# Shaping a minibinder against an adaptin-like domain

A tyrosine stands on a helix of the target, surrounded by leucines, a valine and a second tyrosine. The target is a clathrin/coatomer adaptor adaptin-like N-terminal domain-containing protein, and the sequence shown may be just one domain of it. All structures and binding effects here come from computation rather than measurement.

Target sequence: MQTDNVELKKLVYLYLMNYAKSQPDLAIMAVNTFVKDCEDTNPLIRALAVRTMGCIRVEKITEYLCEPLRKCMKDEDPYVRKTAAVCVAKLHDMNPKLVEEQGISWFG

Starting binder: SEEEKEKLKEALKDMHRPINFLFRTLDEMLKNGENREKVERLKARAEKVQEAMNELMSKDLDEISEEDVDELMRKQVQILLELIQ

Structure prediction before any mutation:
């Protein structure tokens, strides 16, 4: 499967943003996709993935997202970096201890 | 409970947009000759999800359980995720 359809990814991510809080299994199913998309060559895809992770705010997957977020905080694209910072702030509001334990003080 | 029924109805309506996009994408992939066997399997699964959605939409909201809608959402998302990798 070699289709890189940005519109399809936007649709899937929008769907997750609307329903993953009430169905945490949906977020768990998407973890690998988030991790892969944070390394996509297209900065719009990287930013989309990071934004989605911050909007879902599902505690069960937060620990798996910390490493991708750490990478995106140092991303070459300034929009991706800004988006990652907002996402980290949102996840910190949800679970401060977990975010701090994962060493997300790299911002400073 | 009327709030829960309204959420169920809204969720069923929201499932239509992704399923329609999925069919369009799969049909385009078949035209381009991409991995015909995998795409046909995904299309068959998507058709079953659509049929189940239509059956739920034909019922009174009192007859629809949250578990039924949740299961269809999971099947739909699984297909979508397999399609994008």
């Amino acid at each position: 499967m070699q289709t890189d359809n940005v519109e399809l990814k936007k649709l899937v991510y929008l769907y997750l943003m609307n329903y993953a809080k009430s169905q945490p299994d949906l977020a768990i199913m998407a973890v690998n996709t988030f991790v892969k998309d944070c390394e996509d060559t297209n900065p719009l895809i990287r930013a989309l993935a990071v934004r989605t992770m911050g909007c879902i705010r599902v505690e069960k997957i937060t620990e798996y997202l910390c490493e991708p977020l750490r990478k995106c905080m140092k991303d070459e694209d300034p929009y991706v970096r800004k988006t990652a910072a907002v996402c980290v702030a949102k996840l910190h509001d949800m679970n401060p201890k977990l975010v701090e334990e994962q060493g997300i003080s790299w911002f400073g | 409970s009327e709030e829960e029924k309204e959420k169920l109805k809204e969720a069923l309506k929201d499932m239509h947009r992704p399923i329609n996009f999925l069919f369009r994408t799969l049909d385009e992939m078949l035209k381009n000759g991409e991995n015909r066997e995998k795409v046909e399997r995904l299309k068959a699964r998507a058709e079953k999800v659509q049929e189940a959605m239509n059956e739920l939409m034909s019922k009174d909201l009192d007859e629809i359980s949250e578990e039924d809608v949740d299961e269809l959402m999971r099947k739909q998302v699984q297909i979508l995720l397999e399609l994008i990798q």

The binder, an 85-residue minibinder, meets the target mainly through its first and third helices. Each trial makes one binder mutation and compares it with the baseline, the best design so far.

## Trial 1: p.Pro18Ala

The prediction is that p.Pro18Ala strengthens binding. In the binder's first helix, proline rests against target Tyr15; alanine keeps that contact and adds Leu11. Alanine also suits a helix better, which may contribute. The mutation joins the baseline.

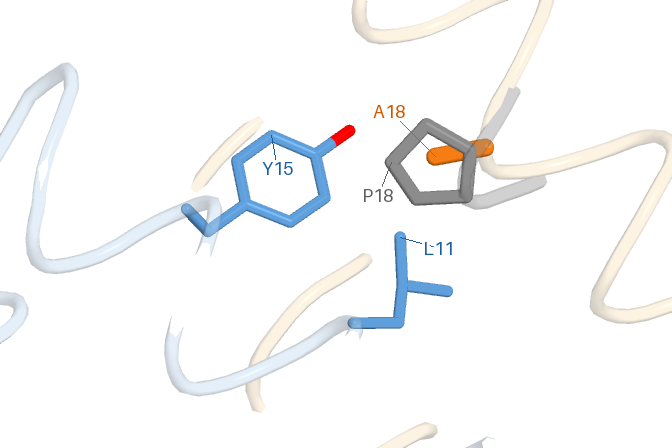
Binder p.Pro18Ala beside target Leu11 and Tyr15, with the old side chain gray, the new one orange and target residues blue. Only one of the repeated predictions is pictured each time, with dashes for its possible hydrogen bonds; the text goes by what most predictions agree on, which may be fewer bonds.

## Trial 2: p.Gln78Ile

Grafting p.Gln78Ile onto the baseline loosens its predicted grip. Both side chains touch target Met29 from the third helix. Binder Asp70 gains a backbone hydrogen bond to target Gln23, but contacts elsewhere with target Tyr19, Met29 and Lys9 lapse, suggesting that the branched isoleucine shifts the fit. Gln78 stays.

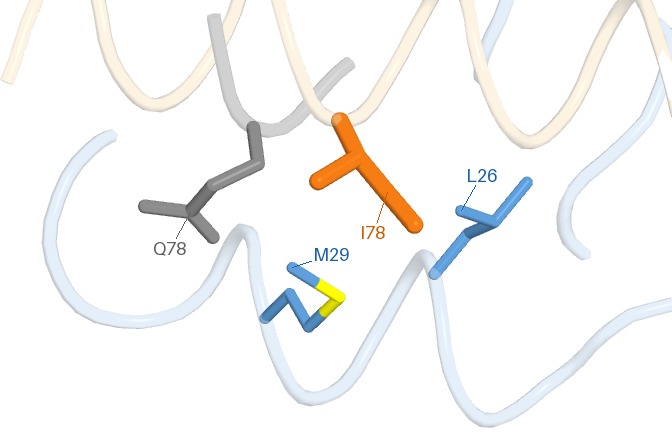
Binder p.Gln78Ile with target Leu26 and Met29.

## Trial 3: p.Glu28Arg

With p.Glu28Arg, the binder is expected to hold the target more firmly. The first-helix glutamate sits near target Asp4, another negative charge, whereas arginine forms a salt bridge with it. Relief of that repulsion may be enough to explain the gain. Arg28 is carried forward.

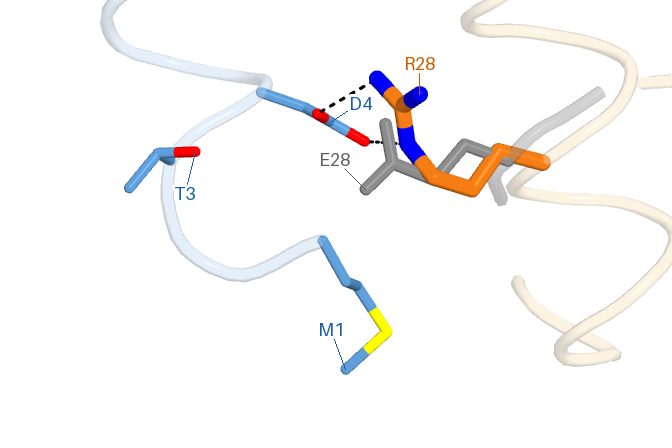
Binder p.Glu28Arg with target Met1, Thr3 and Asp4.

## Trial 4: p.Leu81Trp

According to the model, p.Leu81Trp likely diminishes binding. The third-helix leucine lies against target Val12, Met29 and Ala30. Tryptophan exchanges Val12 for Thr33, and binder Arg74 loses target Leu26. The large ring probably fits this hydrophobic patch less well, and Leu81 remains.

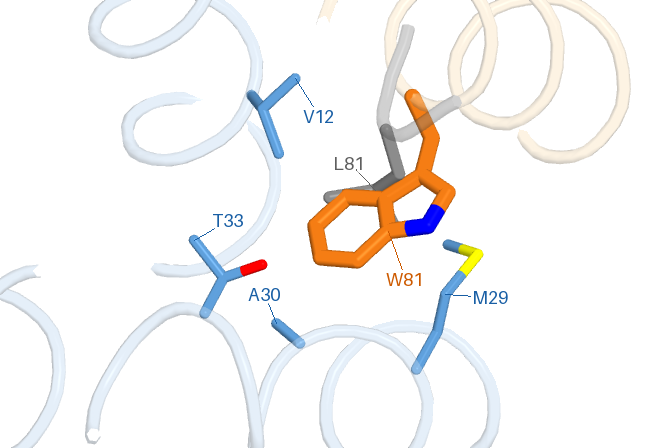
Binder p.Leu81Trp with target Val12, Met29, Ala30 and Thr33.

## Trial 5: p.Asn32Gln

The expectation is that p.Asn32Gln leaves binding about the same. Asparagine, in the first helix, only grazes target Met1, and glutamine only grazes Asp4. Neither amide appears close enough to matter, and the baseline stands.

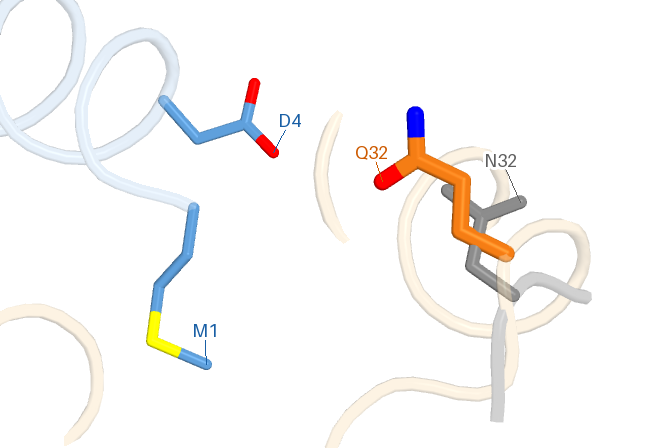
Binder p.Asn32Gln with target Met1 and Asp4.

## Trial 6: p.Val77Phe

Introducing p.Val77Phe improves the baseline's modelled grip. From the third helix, valine touches target Tyr15, Leu26 and Met29. Phenylalanine keeps these and reaches Val12, Leu16 and Ala30, apparently filling a hydrophobic pocket that valine leaves partly empty. Binder Arg74 loses target Leu26, and binder Leu80 loses Val12 and Tyr15, but the pocket seems worth that price. Phe77 enters the baseline.

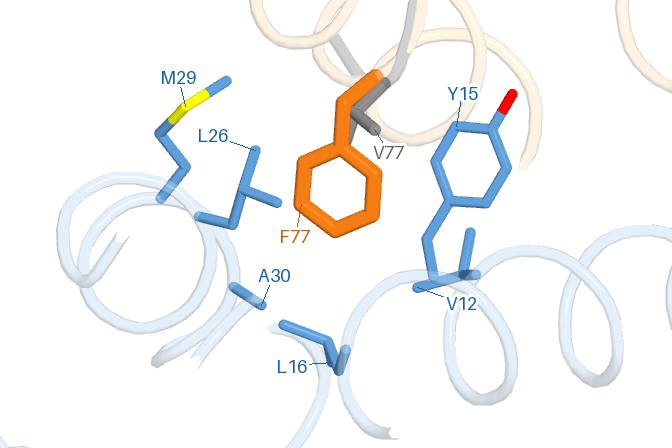
Binder p.Val77Phe among target Val12, Tyr15, Leu16, Leu26, Met29 and Ala30.

## Trial 7: p.Glu10Asp

With p.Glu10Asp, the binder is predicted to hold the target about as firmly. Both acids only brush target Tyr19 from the first helix, so shortening the side chain changes little. Glu10 is retained.

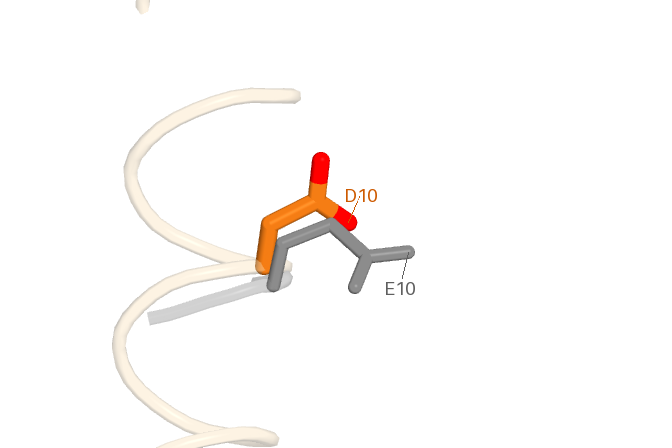
Binder p.Glu10Asp, with no target residue near enough to be drawn.

## Trial 8: p.Gln76Met

From what the model says, p.Gln76Met likely weakens binding. The third-helix glutamine both touches target Tyr15 and forms a hydrogen bond with it. Methionine, similar in size, preserves the contact but loses the bond, which is the probable cost. Gln76 stays.

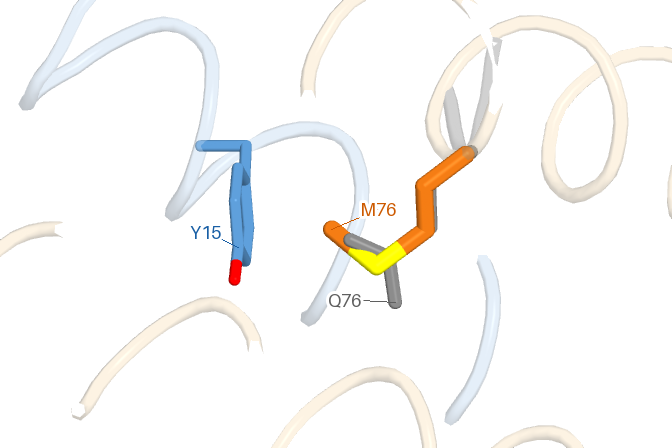
Binder p.Gln76Met beside target Tyr15.

## Trial 9: p.Ala18Glu

The prediction is that p.Ala18Glu weakens binding. Glutamate touches target Leu11 and Tyr15 just as alanine does, while binder Phe21 loses target Glu7. A carboxylate set against these side chains probably gives up water without finding a charged partner. The baseline keeps Ala18.

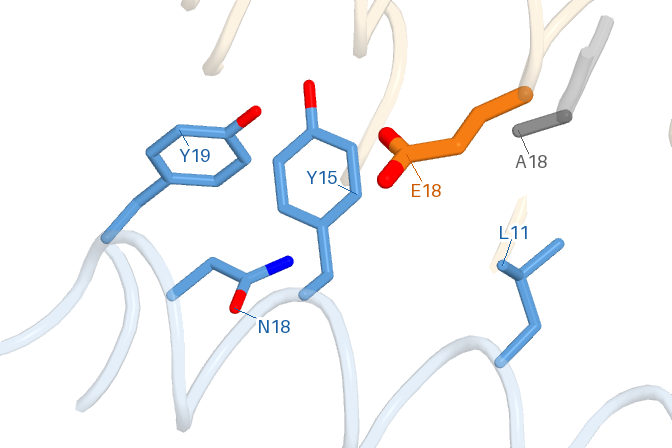
Binder p.Ala18Glu with target Leu11, Tyr15, Asn18 and Tyr19.

## Trial 10: p.Phe77Tyr

Grafting p.Phe77Tyr onto the baseline greatly loosens its computed grip. Tyrosine keeps most of phenylalanine's contacts in the target pocket, loses Ala30 and forms a hydrogen bond to the backbone of Leu26. Binder Leu80 also regains target Tyr15. The added hydroxyl seems to crowd a nonpolar space, at a cost that the new bond cannot repay. Phe77 remains.

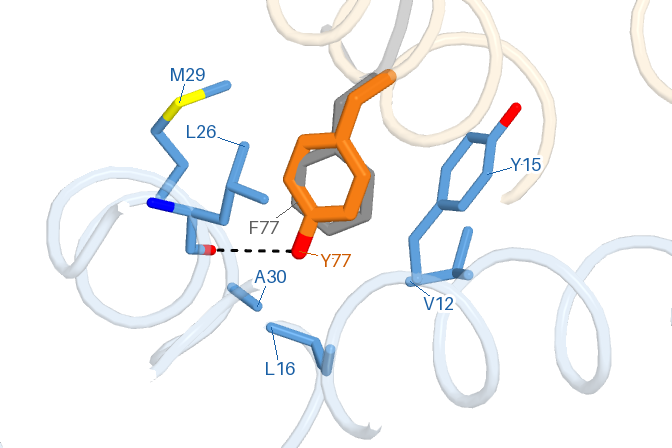
Binder p.Phe77Tyr among target Val12, Tyr15, Leu16, Leu26, Met29 and Ala30.

## Trial 11: p.Asp14Phe

With p.Asp14Phe, the binder is modelled as holding the target more firmly. The first-helix aspartate touches target Tyr19 and forms a hydrogen bond with it. Phenylalanine gives up the bond and spreads across Leu14, Tyr15 and Tyr19, a surface that plausibly prefers a ring to an acid.

Elsewhere, binder Met15 and Leu80 gain contact with target Tyr15, and binder Arg74 forms a hydrogen bond to target Gln23. Binder Phe21 and Glu34 lose target Leu8 and Met1, respectively. Phe14 is carried forward.

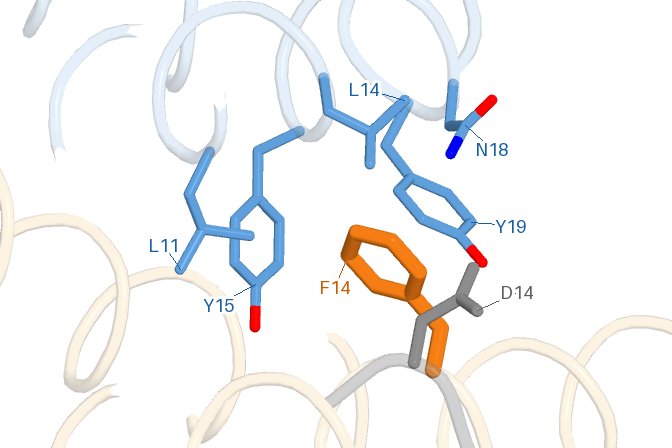
Binder p.Asp14Phe with target Leu11, Leu14, Tyr15, Asn18 and Tyr19.

## Trial 12: p.Ile84Arg

In the model, p.Ile84Arg likely diminishes binding. Isoleucine, at the end of the third helix, lies against target Leu8 and Lys9. Arginine adds Val12 and a salt bridge with Asp37, but brings its positive charge close to Lys9. That repulsion may outweigh the gains, along with the contacts that binder Met15 and Thr25 lose with target Tyr15 and Asp4. Ile84 stays.

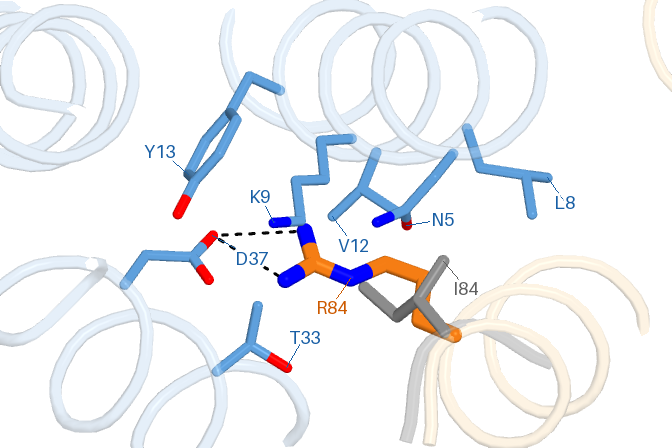
Binder p.Ile84Arg with target Leu8, Lys9, Val12 and Asp37.

## Trial 13: p.Leu80Lys

The expectation is that p.Leu80Lys weakens binding sharply. The third-helix leucine nestles against target Leu11 and Tyr15, whereas lysine touches only Leu8. Binder Ala11 loses target Tyr19, and binder Phe14 loses both tyrosines, despite new contacts elsewhere with target Met1 and Val12. A charge in this hydrophobic center probably unsettles the surrounding interface. Leu80 is retained.

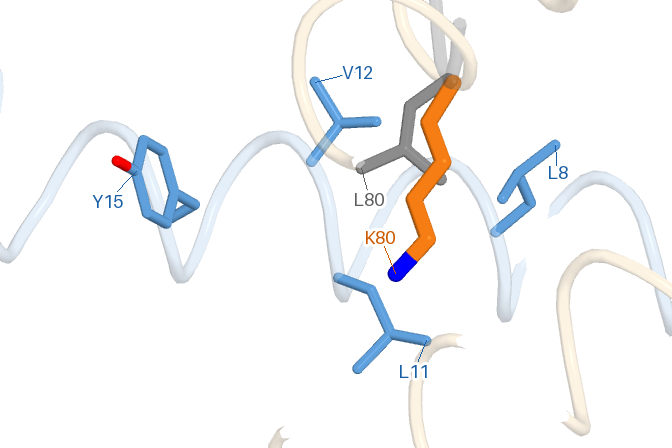
Binder p.Leu80Lys with target Leu8, Leu11, Val12 and Tyr15.

## Trial 14: p.Glu34Asp

Introducing p.Glu34Asp leaves the predicted grip essentially unchanged. The glutamate, in a binder loop, lies near the like charge of target Asp4; aspartate touches Met1 instead. Repulsion from this loop position seems to matter little, and the baseline stands.

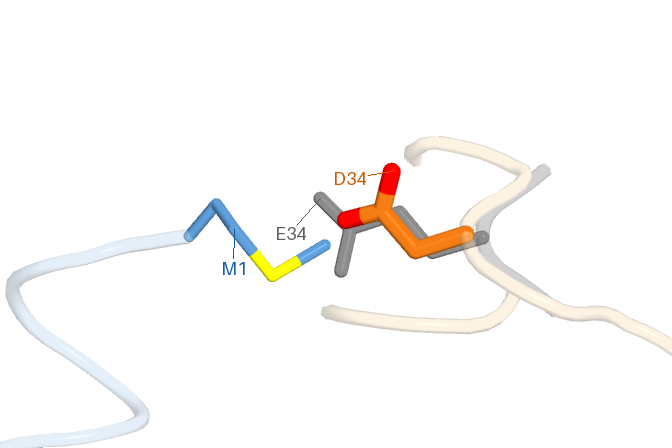
Binder p.Glu34Asp beside target Met1.

## Trial 15: p.Phe14Glu

With p.Phe14Glu, the binder is expected to hold the target less firmly. Glutamate forms a hydrogen bond to target Tyr19, as the original aspartate does, but gives up the ring's packing against Leu14, Tyr15 and Tyr19. Binder Met15 and Leu80 also lose target Tyr15. Both acids thus suggest that nonpolar coverage is worth more here than the bond. Phe14 remains.

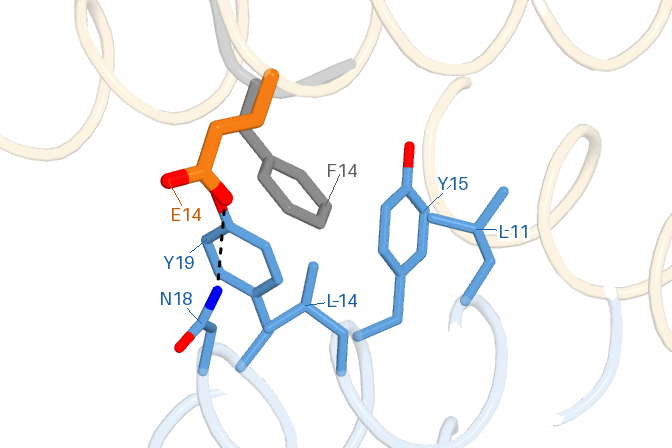
Binder p.Phe14Glu with target Leu11, Leu14, Tyr15, Asn18 and Tyr19.

## Trial 16: p.Ile84Val

According to the model, p.Ile84Val likely has little effect on binding. Valine keeps target Leu8 and Lys9 and adds Val12, while some contacts shift elsewhere. Either branched hydrophobic residue appears adequate, which fits the idea that arginine's charge is its drawback here. The baseline keeps Ile84.

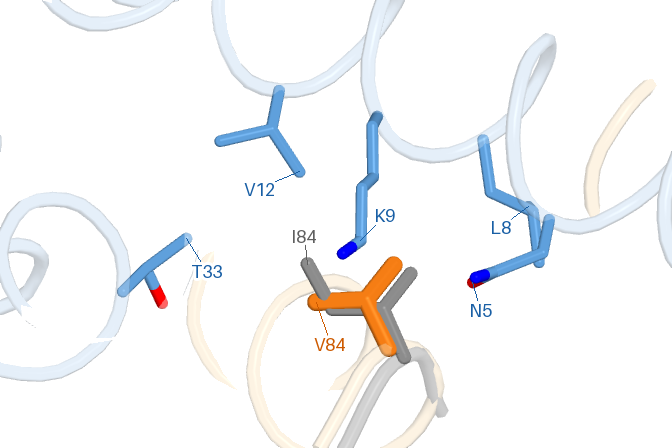
Binder p.Ile84Val with target Leu8, Lys9 and Val12.

## Trial 17: p.Arg28Met

The prediction is that p.Arg28Met leaves binding about the same. Methionine abandons the salt bridge with target Asp4 and only skims Thr3. Binder Phe21 regains target Leu8, while binder Thr25 loses Asp4. Since a neutral residue does as well as arginine, the gain in trial 3 probably comes mostly from removing glutamate. Arg28 stays.

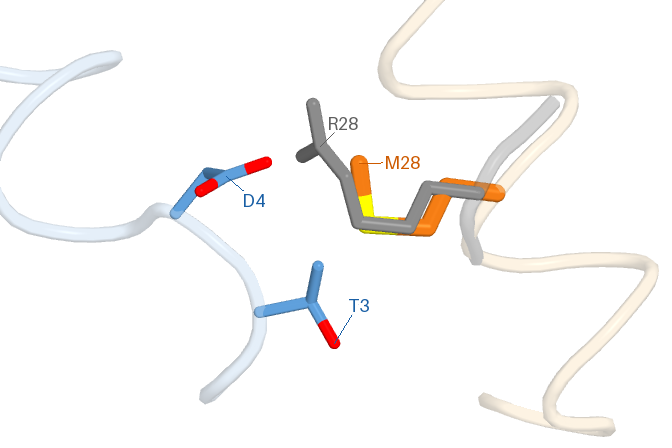
Binder p.Arg28Met with target Thr3 and Asp4.

## Trial 18: p.Glu10Ile

Grafting p.Glu10Ile onto the baseline makes no real difference to its modelled grip. Isoleucine, like both acids, makes only glancing contact with target Tyr19, so the position seems too peripheral for its chemistry to count. Glu10 is retained.

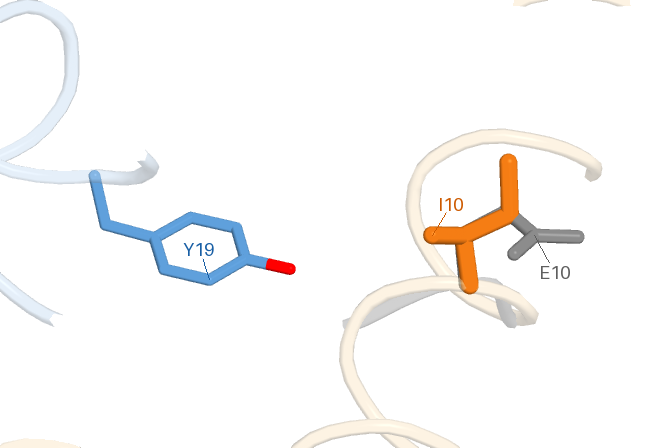
Binder p.Glu10Ile near target Tyr19.

## The resulting design

The best design combines p.Pro18Ala, p.Glu28Arg, p.Val77Phe and p.Asp14Phe. It is predicted to bind far better than the starting binder, and its modelled interface is of high confidence.

Final binder: SEEEKEKLKEALKFMHRAINFLFRTLDRMLKNGENREKVERLKARAEKVQEAMNELMSKDLDEISEEDVDELMRKQFQILLELIQ

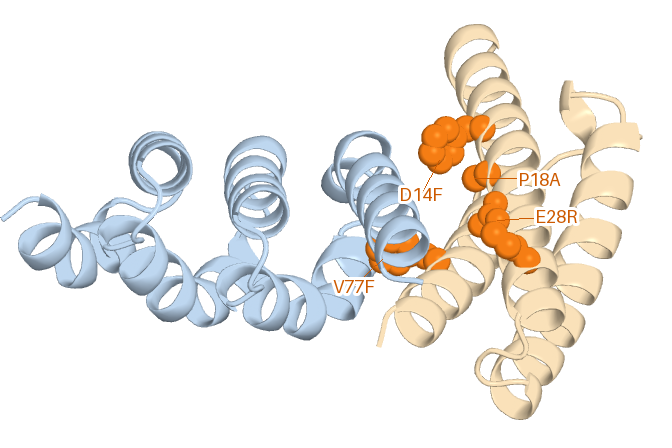
The whole final complex, with the target pale blue, the binder pale orange and side chains that differ from the start as orange spheres.

## What this target wants from a binder

The predictions favor a hydrophobic interface built around target Tyr15. Binder position 77 does best with phenylalanine, in the pocket lined by target Val12, Tyr15, Leu16, Leu26, Met29 and Ala30. Another phenylalanine at binder position 14 covers target Leu14 and both tyrosines. Around these rings, the binder is best served by a small alanine at 18, leucines at 80 and 81, and isoleucine or valine at 84.

Polar residues are favored in particular places: binder Gln76 for its hydrogen bond to target Tyr15, and binder Gln78 over isoleucine. Facing target Asp4, binder position 28 accepts arginine or methionine, while peripheral positions 10, 32 and 34 tolerate the changes tried.

The predictions argue most strongly against a hydroxyl on the ring at binder position 77 and a lysine at 80. They also disfavor acids at 14, 18 and 28, tryptophan at 81, and arginine at 84 beside target Lys9. A new hydrogen bond or salt bridge is not expected to make up for a side chain that suits its surroundings poorly.